# Shaping a minibinder for a Rhodococcus PE domain

The target is a PE domain-containing protein from Rhodococcus sp. WMMA185, possibly a single domain of it: MVQVEPDKVRDLAERTRRSGDRVGELAPVTDGVSPIPAMTGSAFAAALEDTALAVDRVVAYHRDVLHEFAGQAEQNAIRYEQTDNDNALSLNEVSLR

The starting binder has 76 residues: DIEVLKKQIKIIKKLLKKTSNEKHRAEAKAAIKFAKKALKKIEIIESIDPNSKKVKILIKKIKRLLKLLIEEMKKS

In silico complex, binder last:
């Protein structure tokens, strides 16, 4: 079985987290709103507001998925490092005896 | 296809210069501001996940929205 390299997993996690940050760094489309998108009584204004909410939902979805994946990869890298350290310490103890 | 959205924004900008209808002017300004912001976010997402089904549906929704405005502005 091929062992996972913790440094490669950590690098993937960092790149993924930066991608999620890029997706989420721009202000919501609904932020800083002129009155027109919030106005009632205009069919276009209502459709614009609905569409703006849909954009923000899709952005949030992609950001959250990327951040969750990055977090899992980071935790996996930590677990692999702990296993390697435990094995190295156990071997050193045997050698000293 | 984000190229269609960019063309629609250009058309709305041209119509905005020609119309004196204050409702259409307000709607066009709001649409241009919205579409520019939405395109920036979409381009970032597409650079990461070019086959996102959610983004494809979103682009179609935006295209339909801008088409409605263009048709309405041309009626006046």

The binder's second and third helices lie along a largely helical, nonpolar site, with target Phe44 at one end, Val29, Leu48 and Val55 in the middle, and His62 and Leu66 at the other end. All structures and outcomes here, whether gains, losses or ties, are computed rather than measured. Mutations always refer to the binder, and the starting design is the first running best.

## The two contacting helices

Q: What do Glu27→Val, Phe34→Trp, Ile48→Ser and Leu58→Phe do together?

A: They are predicted to impair binding greatly. Originally, Glu27 hydrogen-bonds to target Ser42, Ile48 meets target Leu66, and Phe34 and Leu58 flank target Val55. The candidate cannot be placed reliably, so the cause stays open.

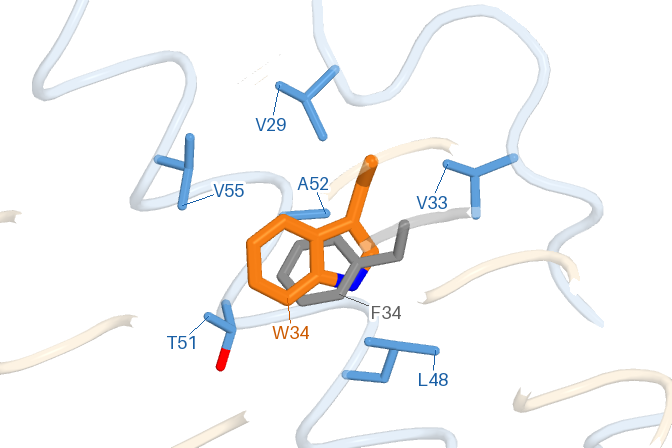
Phe34→Trp, with the old side chain gray, the new one orange, and target residues including Val29, Leu48 and Val55 blue. Dashes in these pictures mark polar contacts in a single prediction; the text goes by what most predictions agree on, which may be fewer bonds.

Q: How does Phe34→Trp fare with Ile62→Met?

A: The pair is predicted to impair binding. Tryptophan reaches target Val33 but gives up Val55, while binder position 62 remains peripheral. The larger ring may fit this nonpolar patch less well.

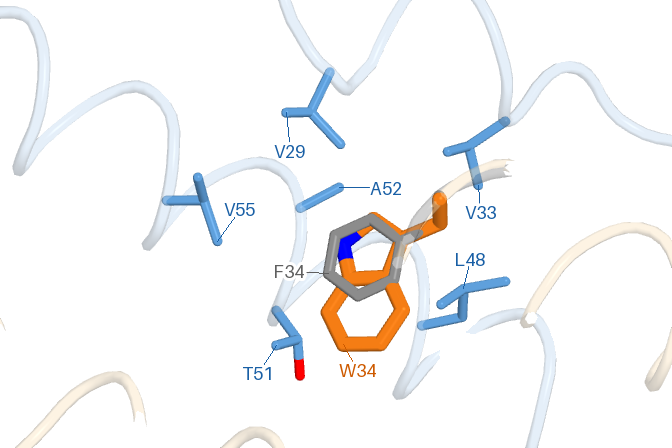
Phe34→Trp among target Val29, Val33, Leu48 and Val55.

Q: What follows from Glu27→Val, Lys37→Phe, Lys54→Leu and Lys61→Ser?

A: This set is predicted to impair binding severely, leaving no dependable placement. It removes the side chains that hydrogen-bond to target Ser42 and form a salt bridge with target Asp50, and replaces lysines resting on target Val29 and Tyr61. Any of these changes could contribute.

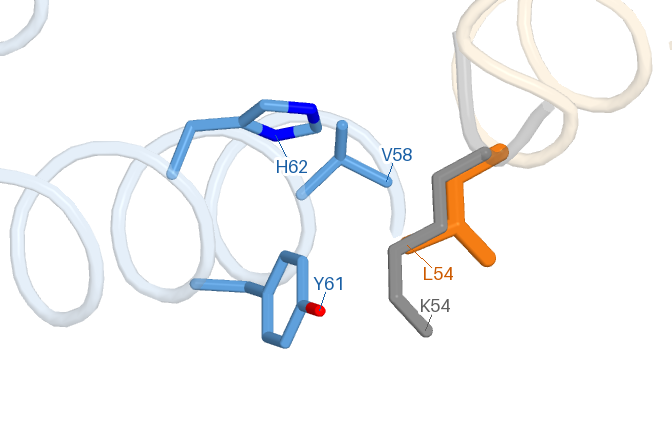
Lys54→Leu beside target Val58, Tyr61 and His62.

Q: What about Lys41→Val with Leu69→Met?

A: Predicted binding is about unchanged. Valine forfeits lysine's hydrogen bonds to the backbone of target Leu26 and Ala27 but touches target Leu26 and Val55. Met69, like leucine, covers target Phe44. Neither mutation is kept.

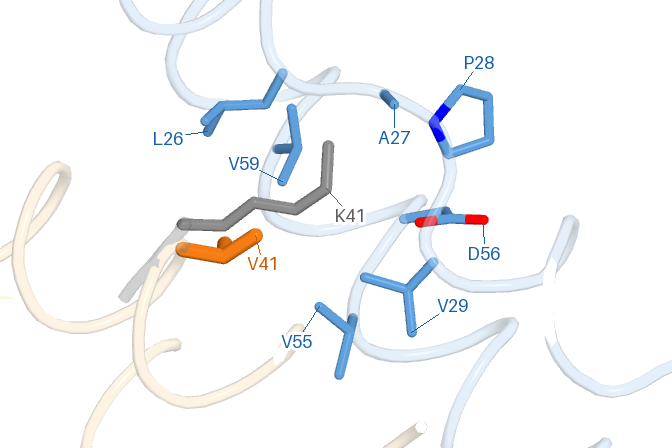
Lys41→Val near target Leu26, Ala27 and Val55.

## The middle of the site

Q: How do Phe34→His, Ile45→Arg, Lys54→Arg and Leu65→Met perform?

A: They are predicted to impair binding greatly, and no trustworthy complex emerges. Phe34 and Ile45 normally cover target Leu48 and Val59 respectively, so polar replacements plausibly suit those surfaces poorly, though the third-helix mutations may also matter.

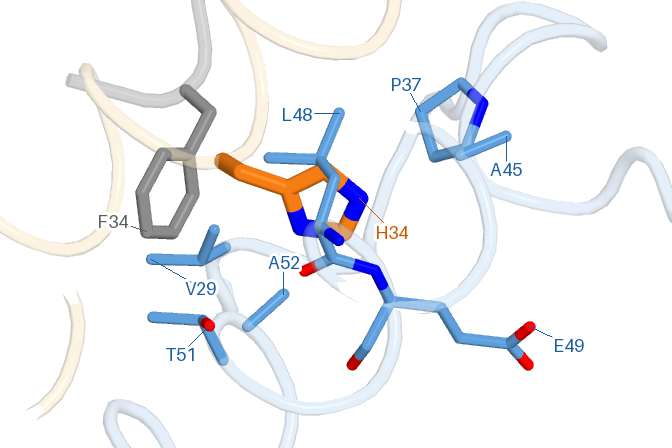
Phe34→His, laid onto the earlier pose, near target Val29, Leu48 and Ala52.

Q: What happens with Phe34→Arg and Leu69→Val?

A: The candidate is predicted to impair binding sharply. Arginine hydrogen-bonds to the backbone of target Leu48 but loses target Thr51 and Val55, while Val69 still meets target Phe44. One hydrogen bond probably cannot repay placing a charge among nonpolar groups.

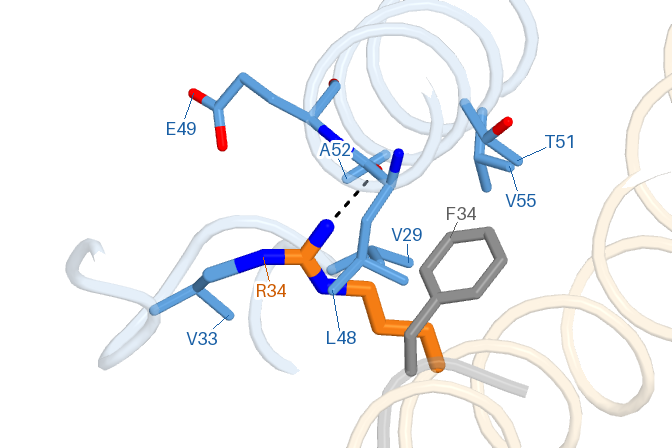
Phe34→Arg among target Leu48, Thr51 and Val55.

Q: And Ala38→Leu with Ile62→Gln?

A: These are predicted to impair binding. Leu38 extends beyond target Val55 to Val29, Thr51 and Ala52, while Gln62 stays marginal. However, Phe34 loses target Thr51, and Glu27 loses target Ser42 and Phe44. Added bulk may unseat the second helix.

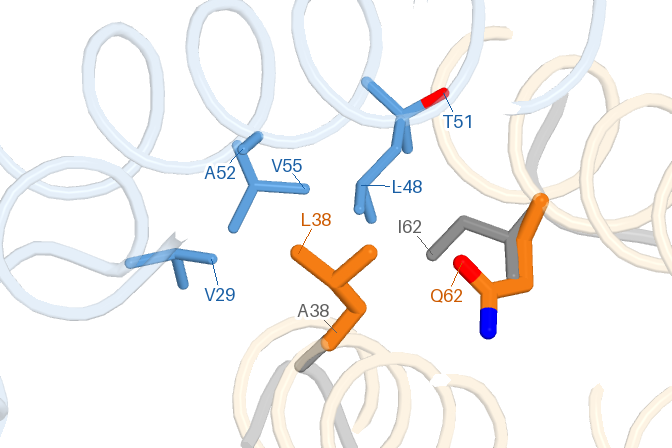
Ala38→Leu and Ile62→Gln near target Val29, Thr51 and Val55.

## The rim and the outer helix

Q: What comes of Ala30→Met, Ile44→Leu, Asp49→Met and Lys61→Arg?

A: Together they are predicted to improve binding, and all enter the running best. Ala30 and Asp49 hardly reach the target, whereas Met30 lies against target Val33, Pro35, Met39 and Leu48, and Met49, in the binder's loop, covers target His62, Val65 and Leu66. Leu44 keeps isoleucine's partners, and Arg61 loses the salt bridge to target Asp50. New nonpolar packing is the likely benefit, although no mutation is tested alone.

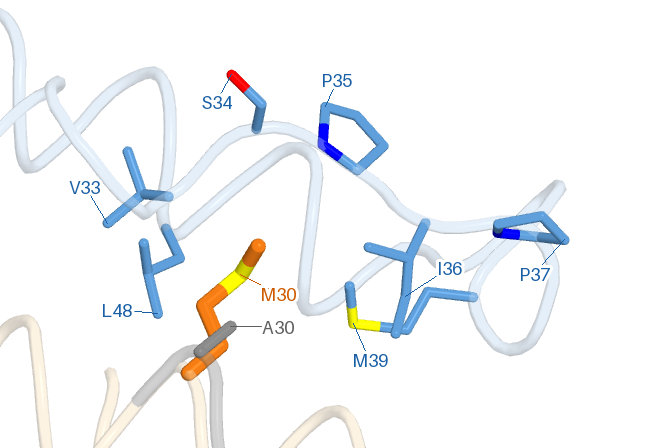
Ala30→Met beside target Val33, Pro35, Met39 and Leu48.

Q: What effect do Ile2→Val and Gln8→Leu have?

A: They leave predicted binding essentially level and are dropped. Both sit in the first helix, without lasting target contact before or after.

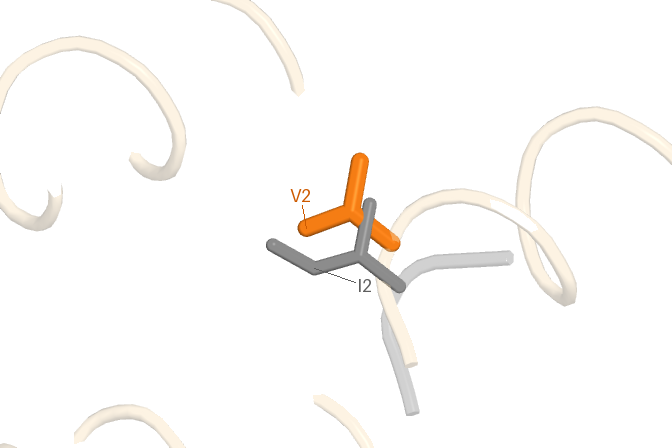
Ile2→Val, with no target residue close enough to draw.

## Along the second helix

Q: How does the running best respond to Phe34→Asn and Leu69→Phe?

A: The mutations are predicted to impair binding greatly. The binder docks differently: Asn34 only grazes target His62, and position 69 leaves target Phe44 for the Val23 and Val59 region. Losing the central ring may remove an anchor.

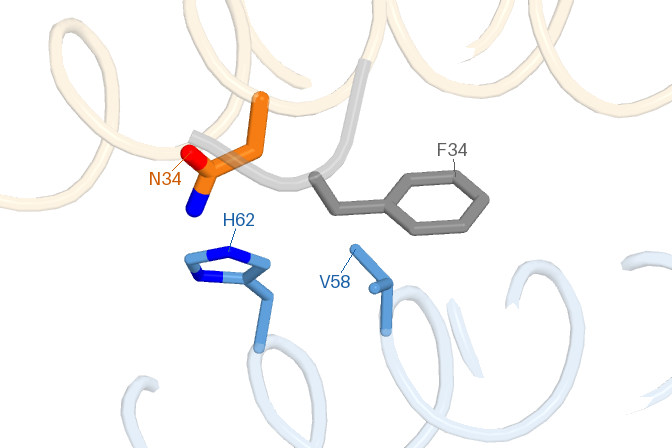
Phe34→Asn near target Val58 and His62, with the old binder laid onto the new pose.

Q: What do Lys33→Val and Lys41→Ala bring?

A: They are predicted to improve binding, and both are carried forward. Binder Val33 keeps lysine's contact with target Gly32, while Ala41 surrenders the backbone hydrogen bonds and merely brushes target Leu26 and Val59. The contacts do not explain the gain.

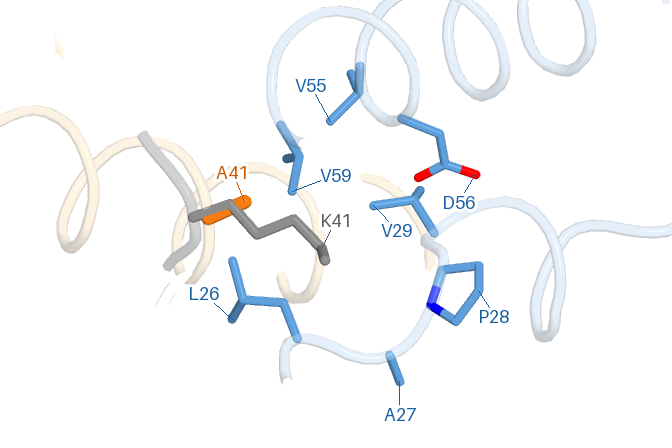
Lys41→Ala near target Leu26, Ala27 and Val59.

Q: Where do Ala26→Met, Ile45→Thr, Ile48→Val and Arg61→Thr lead?

A: The combination is predicted to impair binding. Thr45 retains target His62 but loses Val23 and Val59, Met26 loses target Ile36, and Thr61 lacks arginine's hydrogen bond to target Thr51. Val48 keeps its partners. Thinner nonpolar coverage is a plausible cause.

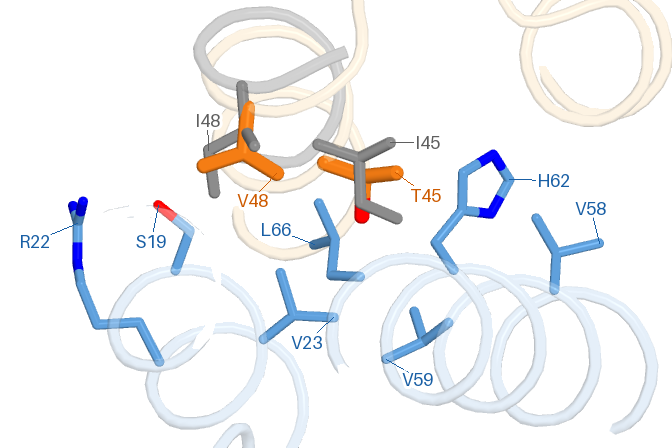
Ile48→Val and Ile45→Thr near target Val23, Val59, His62 and Leu66.

Q: What about Phe34→Met and Ile45→Tyr?

A: This pair is predicted to impair binding severely. Met34 loses target Val29, Leu48 and Val55. Tyr45 hydrogen-bonds to target His62 but abandons Val23 and Val59. Side-chain shape appears to matter as well as hydrophobicity.

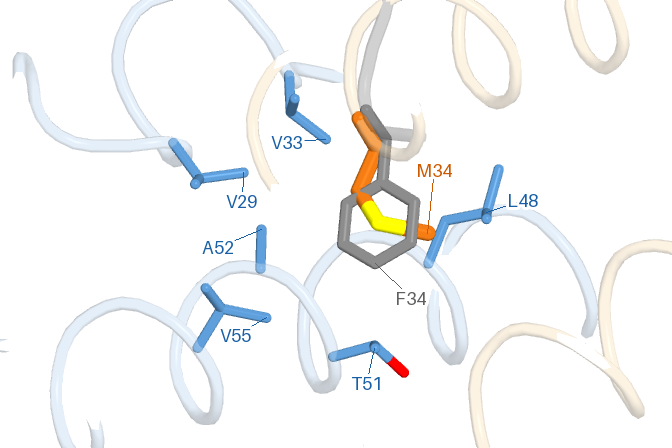
Phe34→Met among target Val29, Leu48 and Val55.

Q: How do Ala38→Met, Leu44→Gly, Arg61→Ala and Leu69→Gln fare?

A: They are predicted to impair binding greatly. Met38 adds central packing, but Gly44 releases target Arg22 and Val23, Ala61 leaves target Thr51, and Gln69 sets a polar group beside target Phe44. Glycine may also weaken the helix.

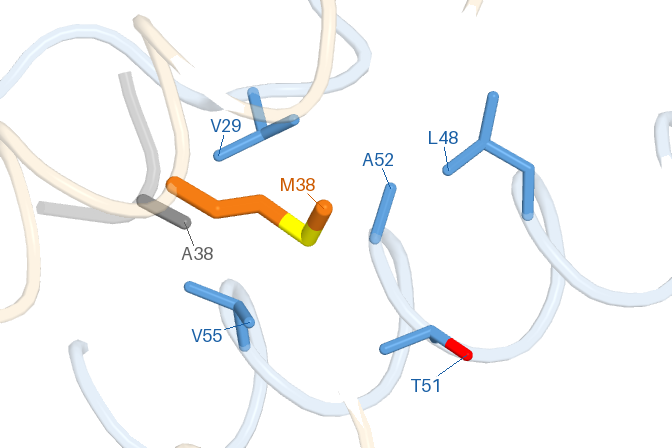
Ala38→Met near target Val29, Thr51, Ala52 and Val55.

Q: What results from Arg25→Ile, Val33→Ile, Glu43→Lys and Lys67→Ser?

A: Little changes in predicted binding, so the running best stands. Ile33 touches target Gly32 more lightly than valine does, and the other positions make no sustained target contact in either form.

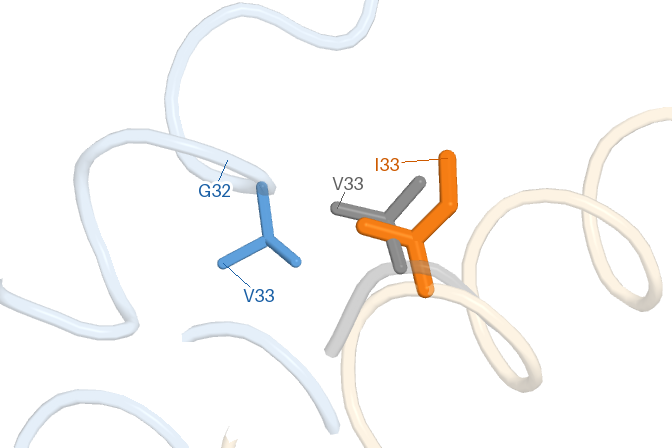
Binder Val33→Ile beside target Gly32 and Val33.

## The third helix and binder position 44

Q: What happens with Leu44→Phe and Leu65→His?

A: They are predicted to impair binding sharply. The binder shifts: its Phe44 has no stable partner, and position 65 moves from target Phe44, Ala47, Leu48 and Thr51 to target Leu26 and Val29. Polar histidine may be ill suited to leucine's niche.

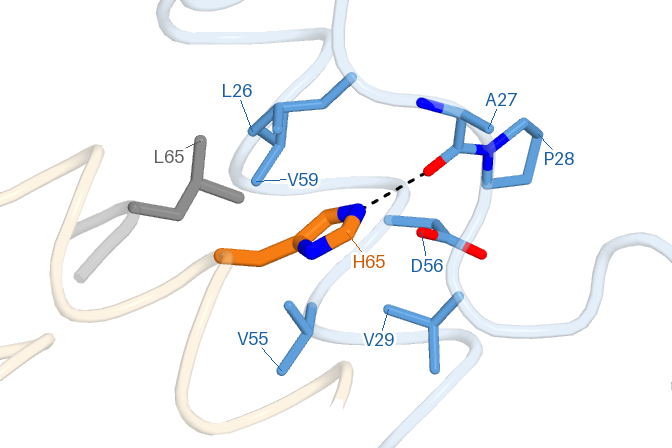
Leu65→His near target Leu26, Ala27 and Val29, with the old binder laid onto the new pose.

Q: How do Val33→Thr, Leu44→Trp, Lys54→Asn and Leu58→Tyr turn out?

A: The set is predicted to impair binding greatly, with no convincing docked arrangement. In the running best, Leu44 meets target Val23 and Leu26, and Leu58 meets target Ala54, Val55 and Val58. Large rings may crowd these spots, though the polar substitutions could contribute.

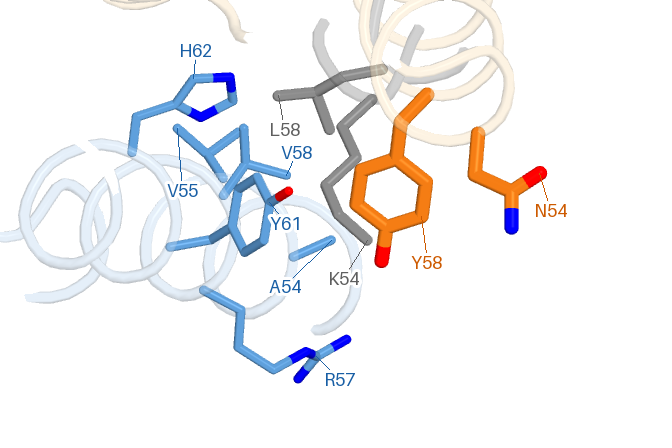
Leu58→Tyr and Lys54→Asn, laid onto the earlier pose, near target Val55, Val58 and Tyr61.

## The whole interface

The best design carries Ala30→Met, Lys33→Val, Lys41→Ala, Ile44→Leu, Asp49→Met and Lys61→Arg, which together are predicted to improve binding greatly over the start: DIEVLKKQIKIIKKLLKKTSNEKHRAEAKMAIVFAKKALKAIELIESIMPNSKKVKILIKRIKRLLKLLIEEMKKS

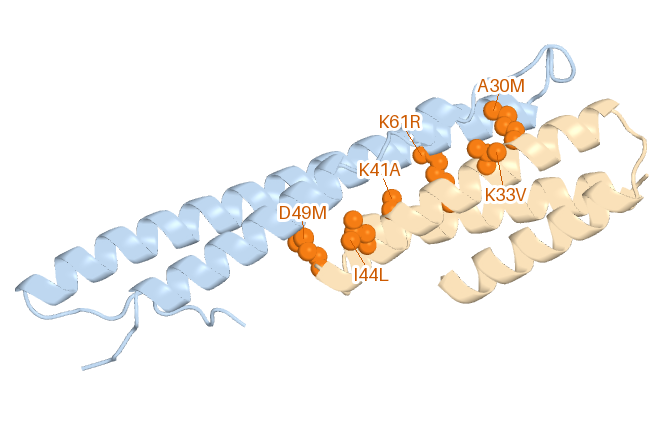
The final complex, with the target pale blue, the binder pale orange, and side chains that differ from the start as orange spheres.

The predictions favor a closely fitted nonpolar face centred on binder Phe34, which covers target Val29, Leu48 and Val55. Every candidate replacing it fares worse, though always alongside other mutations. Around it, they favor medium aliphatic side chains: Leu44 and Ile45 at target Val23, Leu58 at target Val55, and Leu65 and Leu69 at target Phe44. Methionines at binder positions 30 and 49 extend this face toward the target's Pro35 loop and Leu66. The favored design also keeps alanine at 38 and 41, with hydrogen bonds from Glu27, Ser52 and Arg61 to target Ser42, His62 and Thr51 respectively.

The same predictions argue against polar groups in the nonpolar core, added bulk at binder position 38, large rings at 44, 45 or 58, and glycine at 44.